Substitutions in a nanobody designed against a RelE/StbE mRNA interferase

A binder at this site faced a mixed surface: nonpolar leucine, isoleucine and valine side chains, bordered by charged and polar groups. Covering nonpolar surface releases water and is usually favorable, but burying a charge or a hydrogen-bonding group without a partner is costly. The problem was to do the first while avoiding the second.

The target was the mRNA interferase RelE/StbE from Halolactibacillus: MYDITFTRHSEKYFKKLKEKPLKKMYKLTLEKIQFNPYSGQQKRGDLSKVYSFDMRYQGVNYEIAYLIIEHPQSKIVVILAGTRENFYEQLKRLI

The starting binder was a nanobody of 113 residues: QVQLQESGGGLVQPGGSLRLSCAASGTIFSFSYLGWYRQAPGKERELVASIISRSPTNYAESVEGRFTISRDNVKNTLYLQMNSLKPEDTAMYYCRDEFRGSWGQGTQVTVSS

Residues are numbered sequentially along each chain, with no antibody numbering scheme. All structures and outcomes here were computed, and none was tested by experiment.

At the start, the binder's F31, Y33, I52 and F99 gathered around target L67, variously reaching K49, V50, I69, V77 and I95 as well. Binder S53 lay against target I95, and R96 against P72. Binder S55 hydrogen-bonded to the backbone of target L94, T57 and N58 met target T7, and framework residue E64 formed a salt bridge with target R8.

What was modeled first was S53G with P56I, and the pair appeared to enhance binding greatly. In the binder's CDR2, P56 had made no lasting contact, whereas I56 rested against target T7 and L94. G53 only grazed target I95, which also lost its contact with binder I52. Binder T57 gave up both T7 and a backbone hydrogen bond to R8. The new nonpolar contact, perhaps helped by a more flexible loop, may have outweighed these losses, though neither substitution could be credited alone. This mutant became the best design so far.

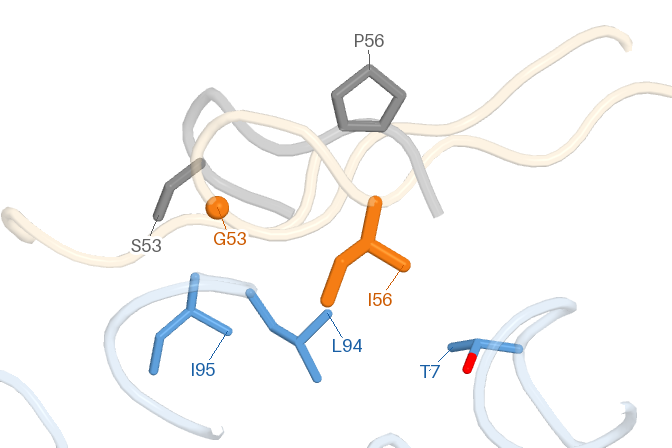
P56I and S53G are shown near target T7, L94 and I95, with old side chains gray, new ones orange and target residues blue. In every panel, a dashed line is a polar contact in that particular model; some don't hold up in repeat predictions, and the text doesn't count them.

With S30T, the binder was expected to bind about as tightly as the best design so far. In CDR1, S30 had just brushed target D46, and threonine, with its extra methyl group, made fuller contact. Touching more of a charged loop residue apparently offered little, and S30 was kept.

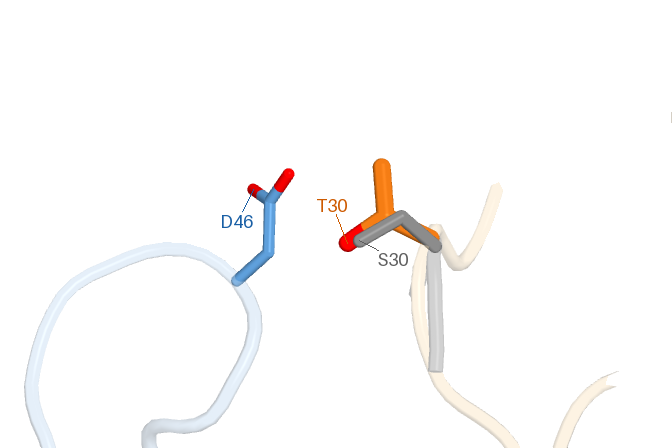
S30T is shown beside target D46.

Should F31N be made, the prediction ran, recognition of the target would deteriorate sharply. The CDR1 phenylalanine had covered target K49, V50, L67 and I95, and with asparagine the binder could not be placed reliably. A small polar amide was probably a poor substitute among these largely nonpolar contacts. F31 stayed.

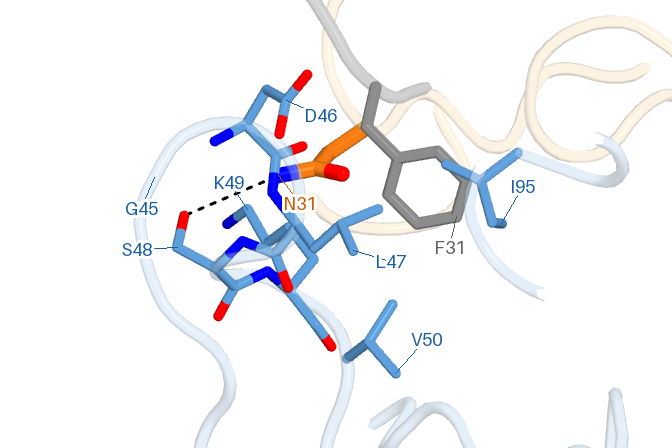
F31N is shown with target residues G45 to V50 and I95.

With F31Y and F99P in place, predicted binding fell steeply, and no trustworthy arrangement of the complex emerged. Tyrosine added a hydroxyl to the ring at 31. Proline constrained the CDR3 backbone and removed a ring that had lain across target K49, L67 and I69. Either could have been responsible, and both were discarded.

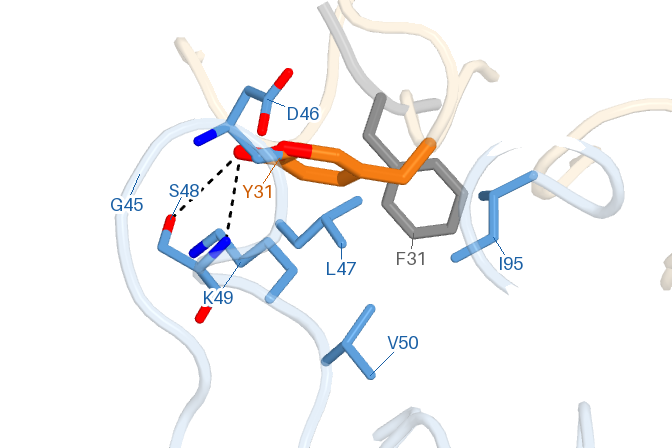
F31Y is shown near target K49, V50 and I95.

Following S30N and F99E, the modeled complex was far less stable, and the binder's position was uncertain. S30 had had only a marginal contact with target D46 to lose. Glutamate at 99 might have paired with target K49, but it also brought a charge to where the ring had covered L67 and I69. That made F99E the likelier cause, without proving it, and neither was kept.

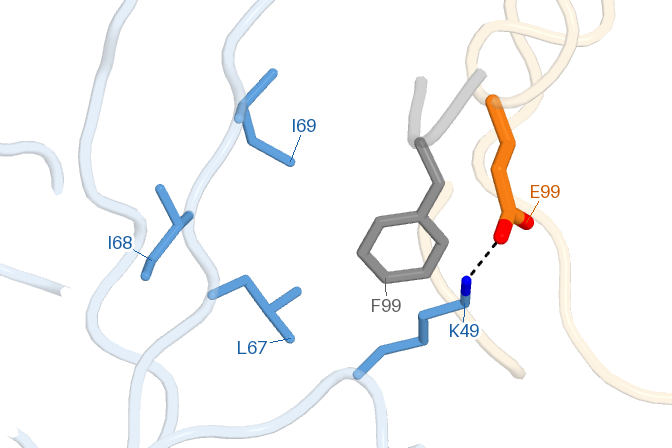
F99E is shown with target K49, L67, I68 and I69.

The next mutant combined Y33K and I56T, which appeared to impair binding severely. Y33, in CDR1, had rested on target L67 and I69, and I56 on T7 and L94. Both substitutions made those contact points more polar, a plausible reason why no dependable complex was found. The best design so far was unchanged.

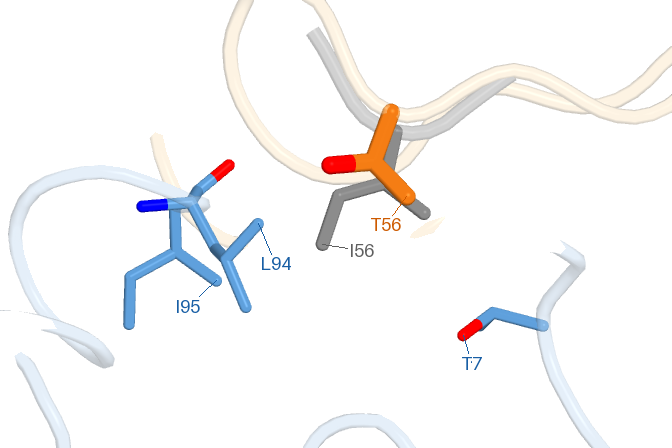
I56T is shown near target T7, L94 and I95, with the mutant laid onto the earlier design's pose.

With F31D and F99Y, the binder was expected to bind much less tightly, and its placement became unreliable. Both phenylalanines had touched target K49 and L67. Aspartate put a charge near that nonpolar surface, while tyrosine kept the ring and added a hydroxyl. Since F31N had been damaging alone, F31D could well have explained the result, leaving the effect of F99Y unknown. Both were dropped.

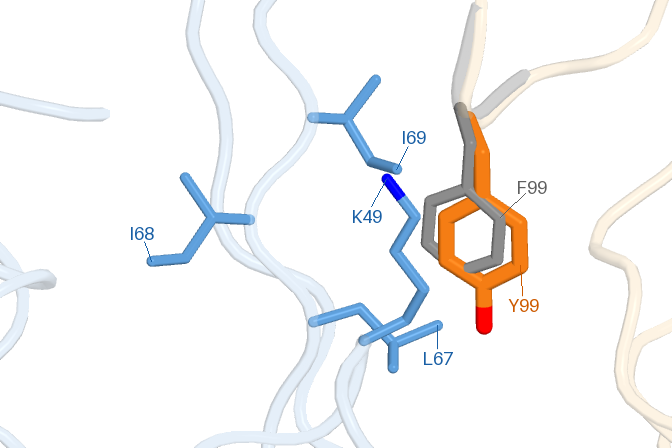
F99Y is shown near target K49, L67 and I69, with the mutant superimposed on the earlier design's pose.

Were Y33H and I56V to be made, recognition was forecast to worsen greatly. Histidine offered target L67 and I69 a smaller, more polar ring, and valine offered T7 and L94 one carbon fewer than isoleucine. Although these looked like modest changes, the mutant had no convincing binding mode and was set aside. Their separate effects could not be told apart.

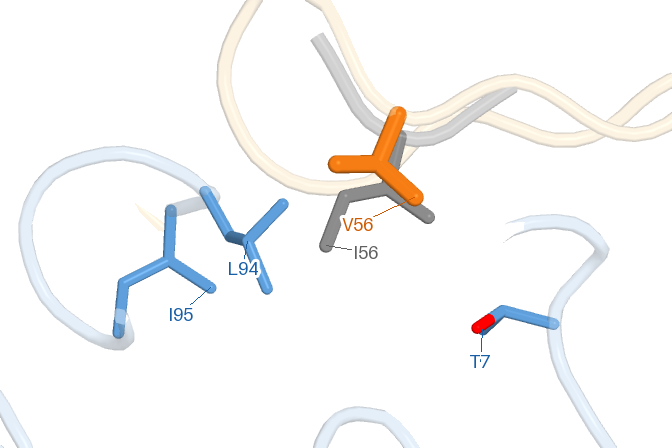
I56V is shown near target T7, L94 and I95, overlaid on the earlier design's pose.

With I56W in place, computed binding dropped sharply, leaving no reliable contacts to inspect. Tryptophan is largely nonpolar, but its broad, rigid rings may not have fitted where isoleucine had met target T7 and L94. This single substitution suggested that shape mattered at 56, and I56 was retained.

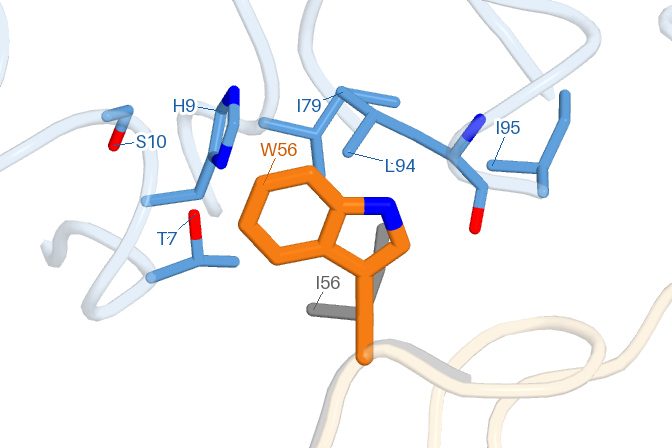
I56W is shown among target T7, H9, I79, L94 and I95, laid onto the earlier design's pose.

Following I56K, the complex was predicted to be much less stable, with no well-defined orientation. Lysine replaced the compact, branched contact against target T7 and L94 with a flexible chain ending in a positive charge. Together with I56W, this suggested a preference for a nonpolar side chain of moderate size. I56 again stayed.

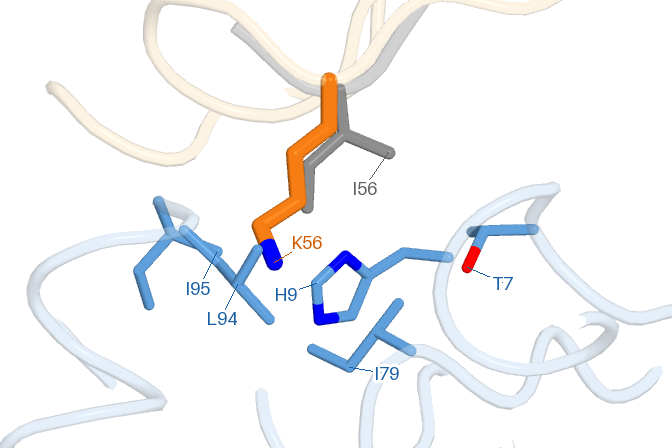
I56K is shown near target T7, I79 and L94, superimposed on the earlier design's pose.

Y33L was modeled next, and it appeared to weaken binding greatly, with no credible complex resulting. Leucine might have seemed a natural partner for target L67 and I69, but it lacks tyrosine's reach, flat face and hydroxyl. Nonpolar character alone was apparently insufficient at 33, and the tyrosine was kept.

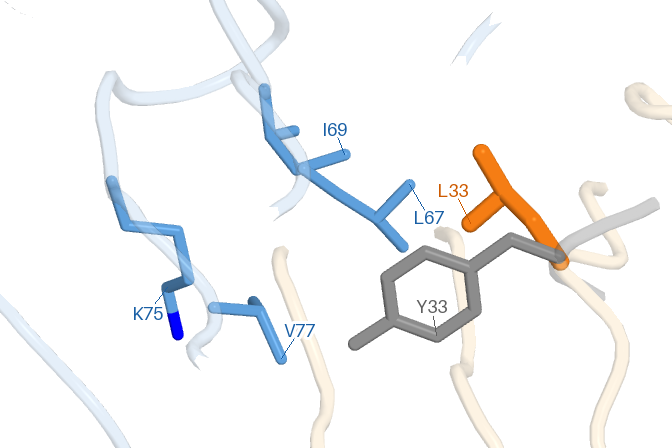
Y33L is shown with target L67, I69, K75 and V77.

With R54F and I56S, far looser binding was expected, and the binder found no settled position. R54, in CDR2, had only skimmed target I95, whereas serine removed most of the side chain that had met T7 and L94. The sensitivity of position 56 made I56S a reasonable suspect, but the lost charge and added ring at 54 could also have mattered. Neither was carried forward.

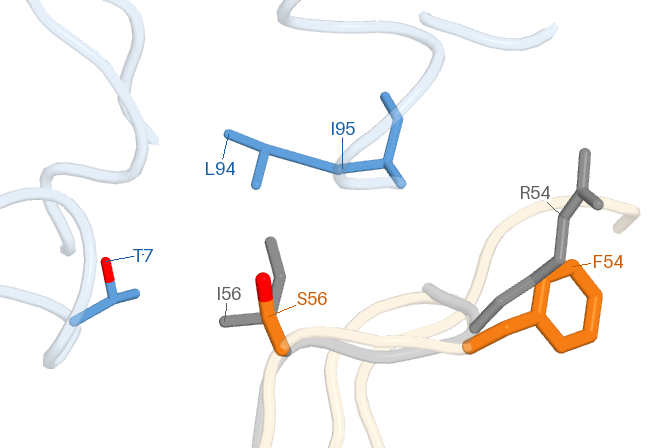
I56S and R54F are shown near target T7, L94 and I95, laid onto the earlier design's pose.

Should Y33Q and G53W be made together, recognition was predicted to decline steeply. Glutamine took away the ring on target L67 and I69, and tryptophan added great bulk where glycine had sat at the edge of I95. Lost packing and crowding were both plausible, but the modeled complex was too uncertain to distinguish them. The mutant was discarded.

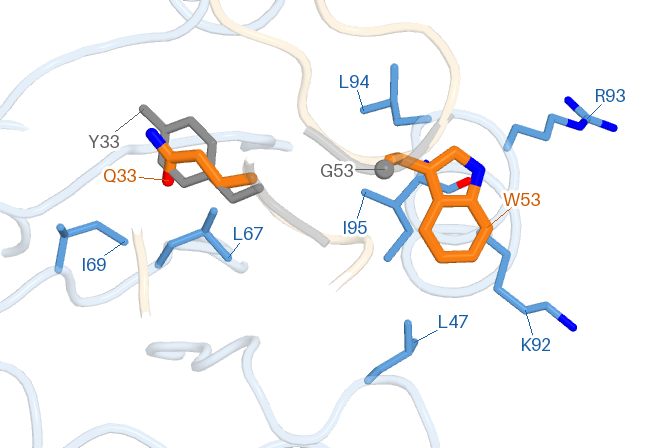
G53W and Y33Q are shown near target L67, I69, L94 and I95, overlaid on the earlier design's pose.

With G101N in place, predicted binding stayed roughly level. In CDR3, glycine had made only glancing contact with target H71, and asparagine settled against it. As with S30T, fuller contact with a polar loop residue brought no clear gain, so G101 remained.

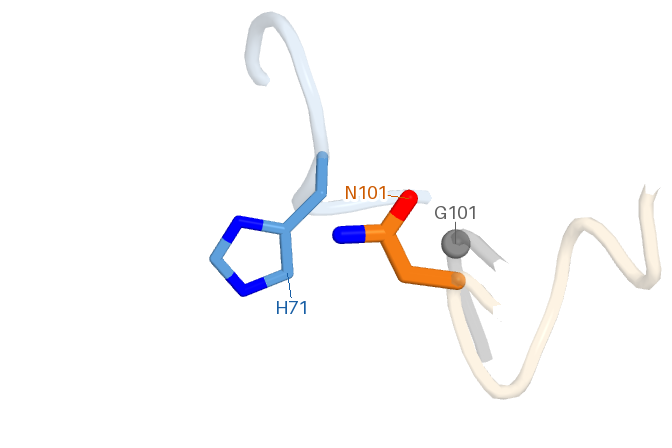
G101N is shown beside target H71.

Following R96M and G101H, the modeled complex was less stable, and the binder shifted. In the best design so far, R96 of CDR3 had hydrogen-bonded to the backbone of target H71. Methionine's side chain could not donate that bond and held no consistent contact, although H101 lay against H71. The lost bond was a likely cause, but the pairing left this unproven. Both were dropped.

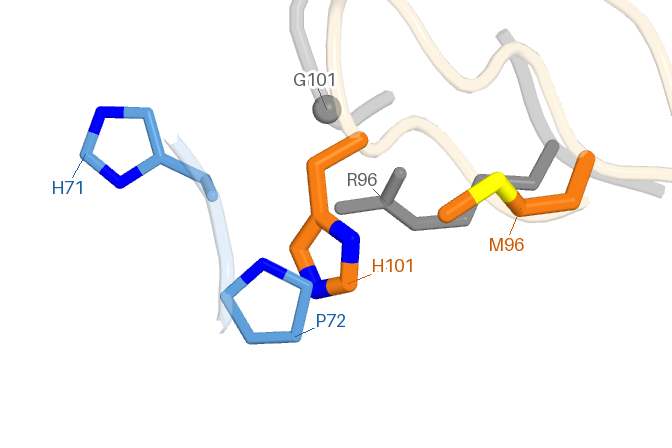
G101H and R96M are shown with target H71 and P72.

What was modeled in the next case was F31L, and it appeared to enhance binding. Leucine kept the contacts with target K49 and I95 while giving up V50 and L67, and neighboring binder S30 gained a hydrogen bond to the backbone of target D46. A smaller side chain may have let CDR1 settle into that bond while remaining nonpolar, as asparagine had not. This mutant became the best design so far.

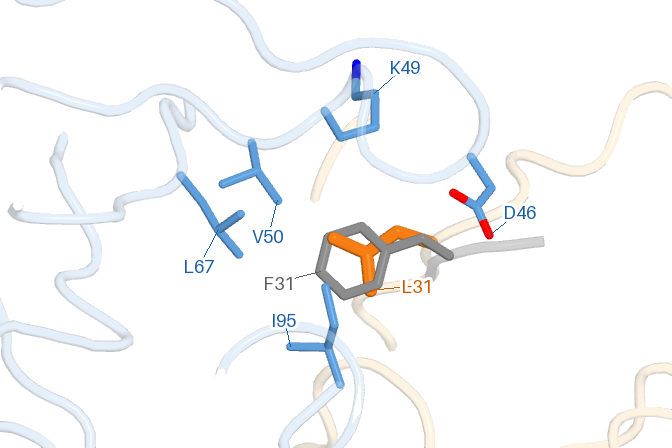
F31L is shown with target D46, K49, V50, L67 and I95.

With G53Q, the binder was expected to bind far less tightly than the design carrying L31. Glycine had lain at the fringe of target I95, but glutamine met T7 instead, in a different binding arrangement. The longer side chain, or the loss of glycine's backbone freedom, may have been incompatible with the previous fit. G53 was kept.

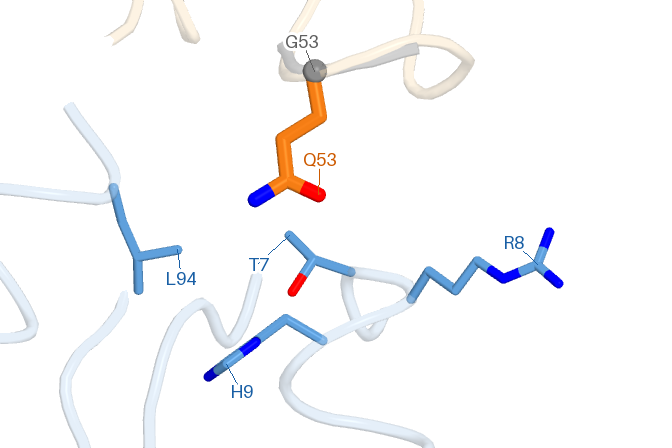
G53Q is shown near target T7, R8, H9 and L94, with the old binder laid onto the new pose.

Were R96T to be made, recognition was predicted to suffer greatly. The hydrogen bond to the backbone of target H71 disappeared, and threonine found no regular partner. Its hydroxyl can donate a hydrogen bond but was presumably too short to reach. This single substitution supported the suspicion raised by R96M, and R96 stayed.

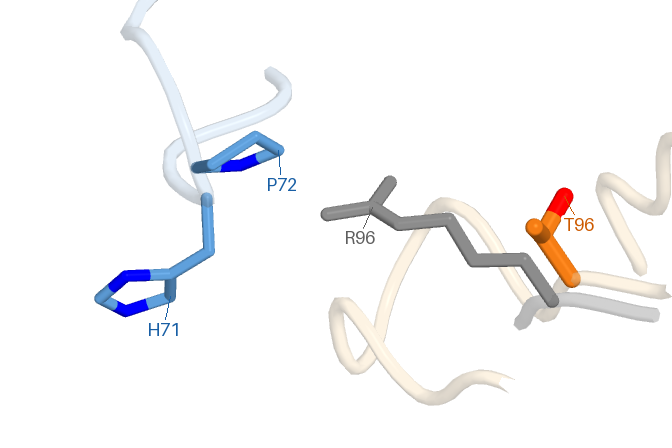
R96T is shown with target H71 and P72.

The best design overall carried F31L, S53G and P56I. It was predicted to bind far better than the starting nanobody, although its modeled interface was only moderately certain.

Its sequence was: QVQLQESGGGLVQPGGSLRLSCAASGTIFSLSYLGWYRQAPGKERELVASIIGRSITNYAESVEGRFTISRDNVKNTLYLQMNSLKPEDTAMYYCRDEFRGSWGQGTQVTVSS

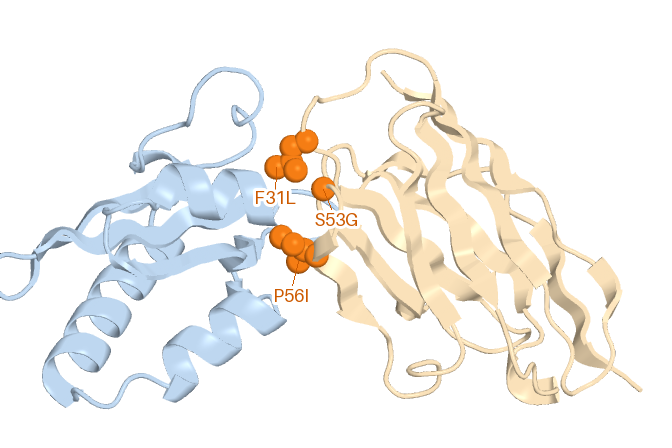
The final complex is shown with the target pale blue, the binder pale orange and the side chains that differ from the start as orange spheres.

For this target, the predictions favored closely fitted nonpolar side chains flanked by polar contacts. Binder Y33 and F99 covered target L67 and I69, with I52 also on L67. Tyrosine was preferred to leucine at 33, while the case for F99 rested only on double mutants. Position 31 favored leucine against target K49 and I95, and position 56 favored isoleucine against T7 and L94, with glycine nearby at 53. Position 96 favored arginine, long enough to reach the backbone of target H71. Hydrogen bonds from binder S30 and S55 to the backbones of D46 and L94, binder F29 against K49, and the salt bridge from E64 to target R8 completed the interface, though their individual worth was not established.

The predictions argued against a small polar residue at 31, bulk or charge at 56, a long side chain at 53, and removal of the ring at 33 or the arginine at 96. Slightly larger polar side chains at 30 and 101 added contact without a clear predicted benefit.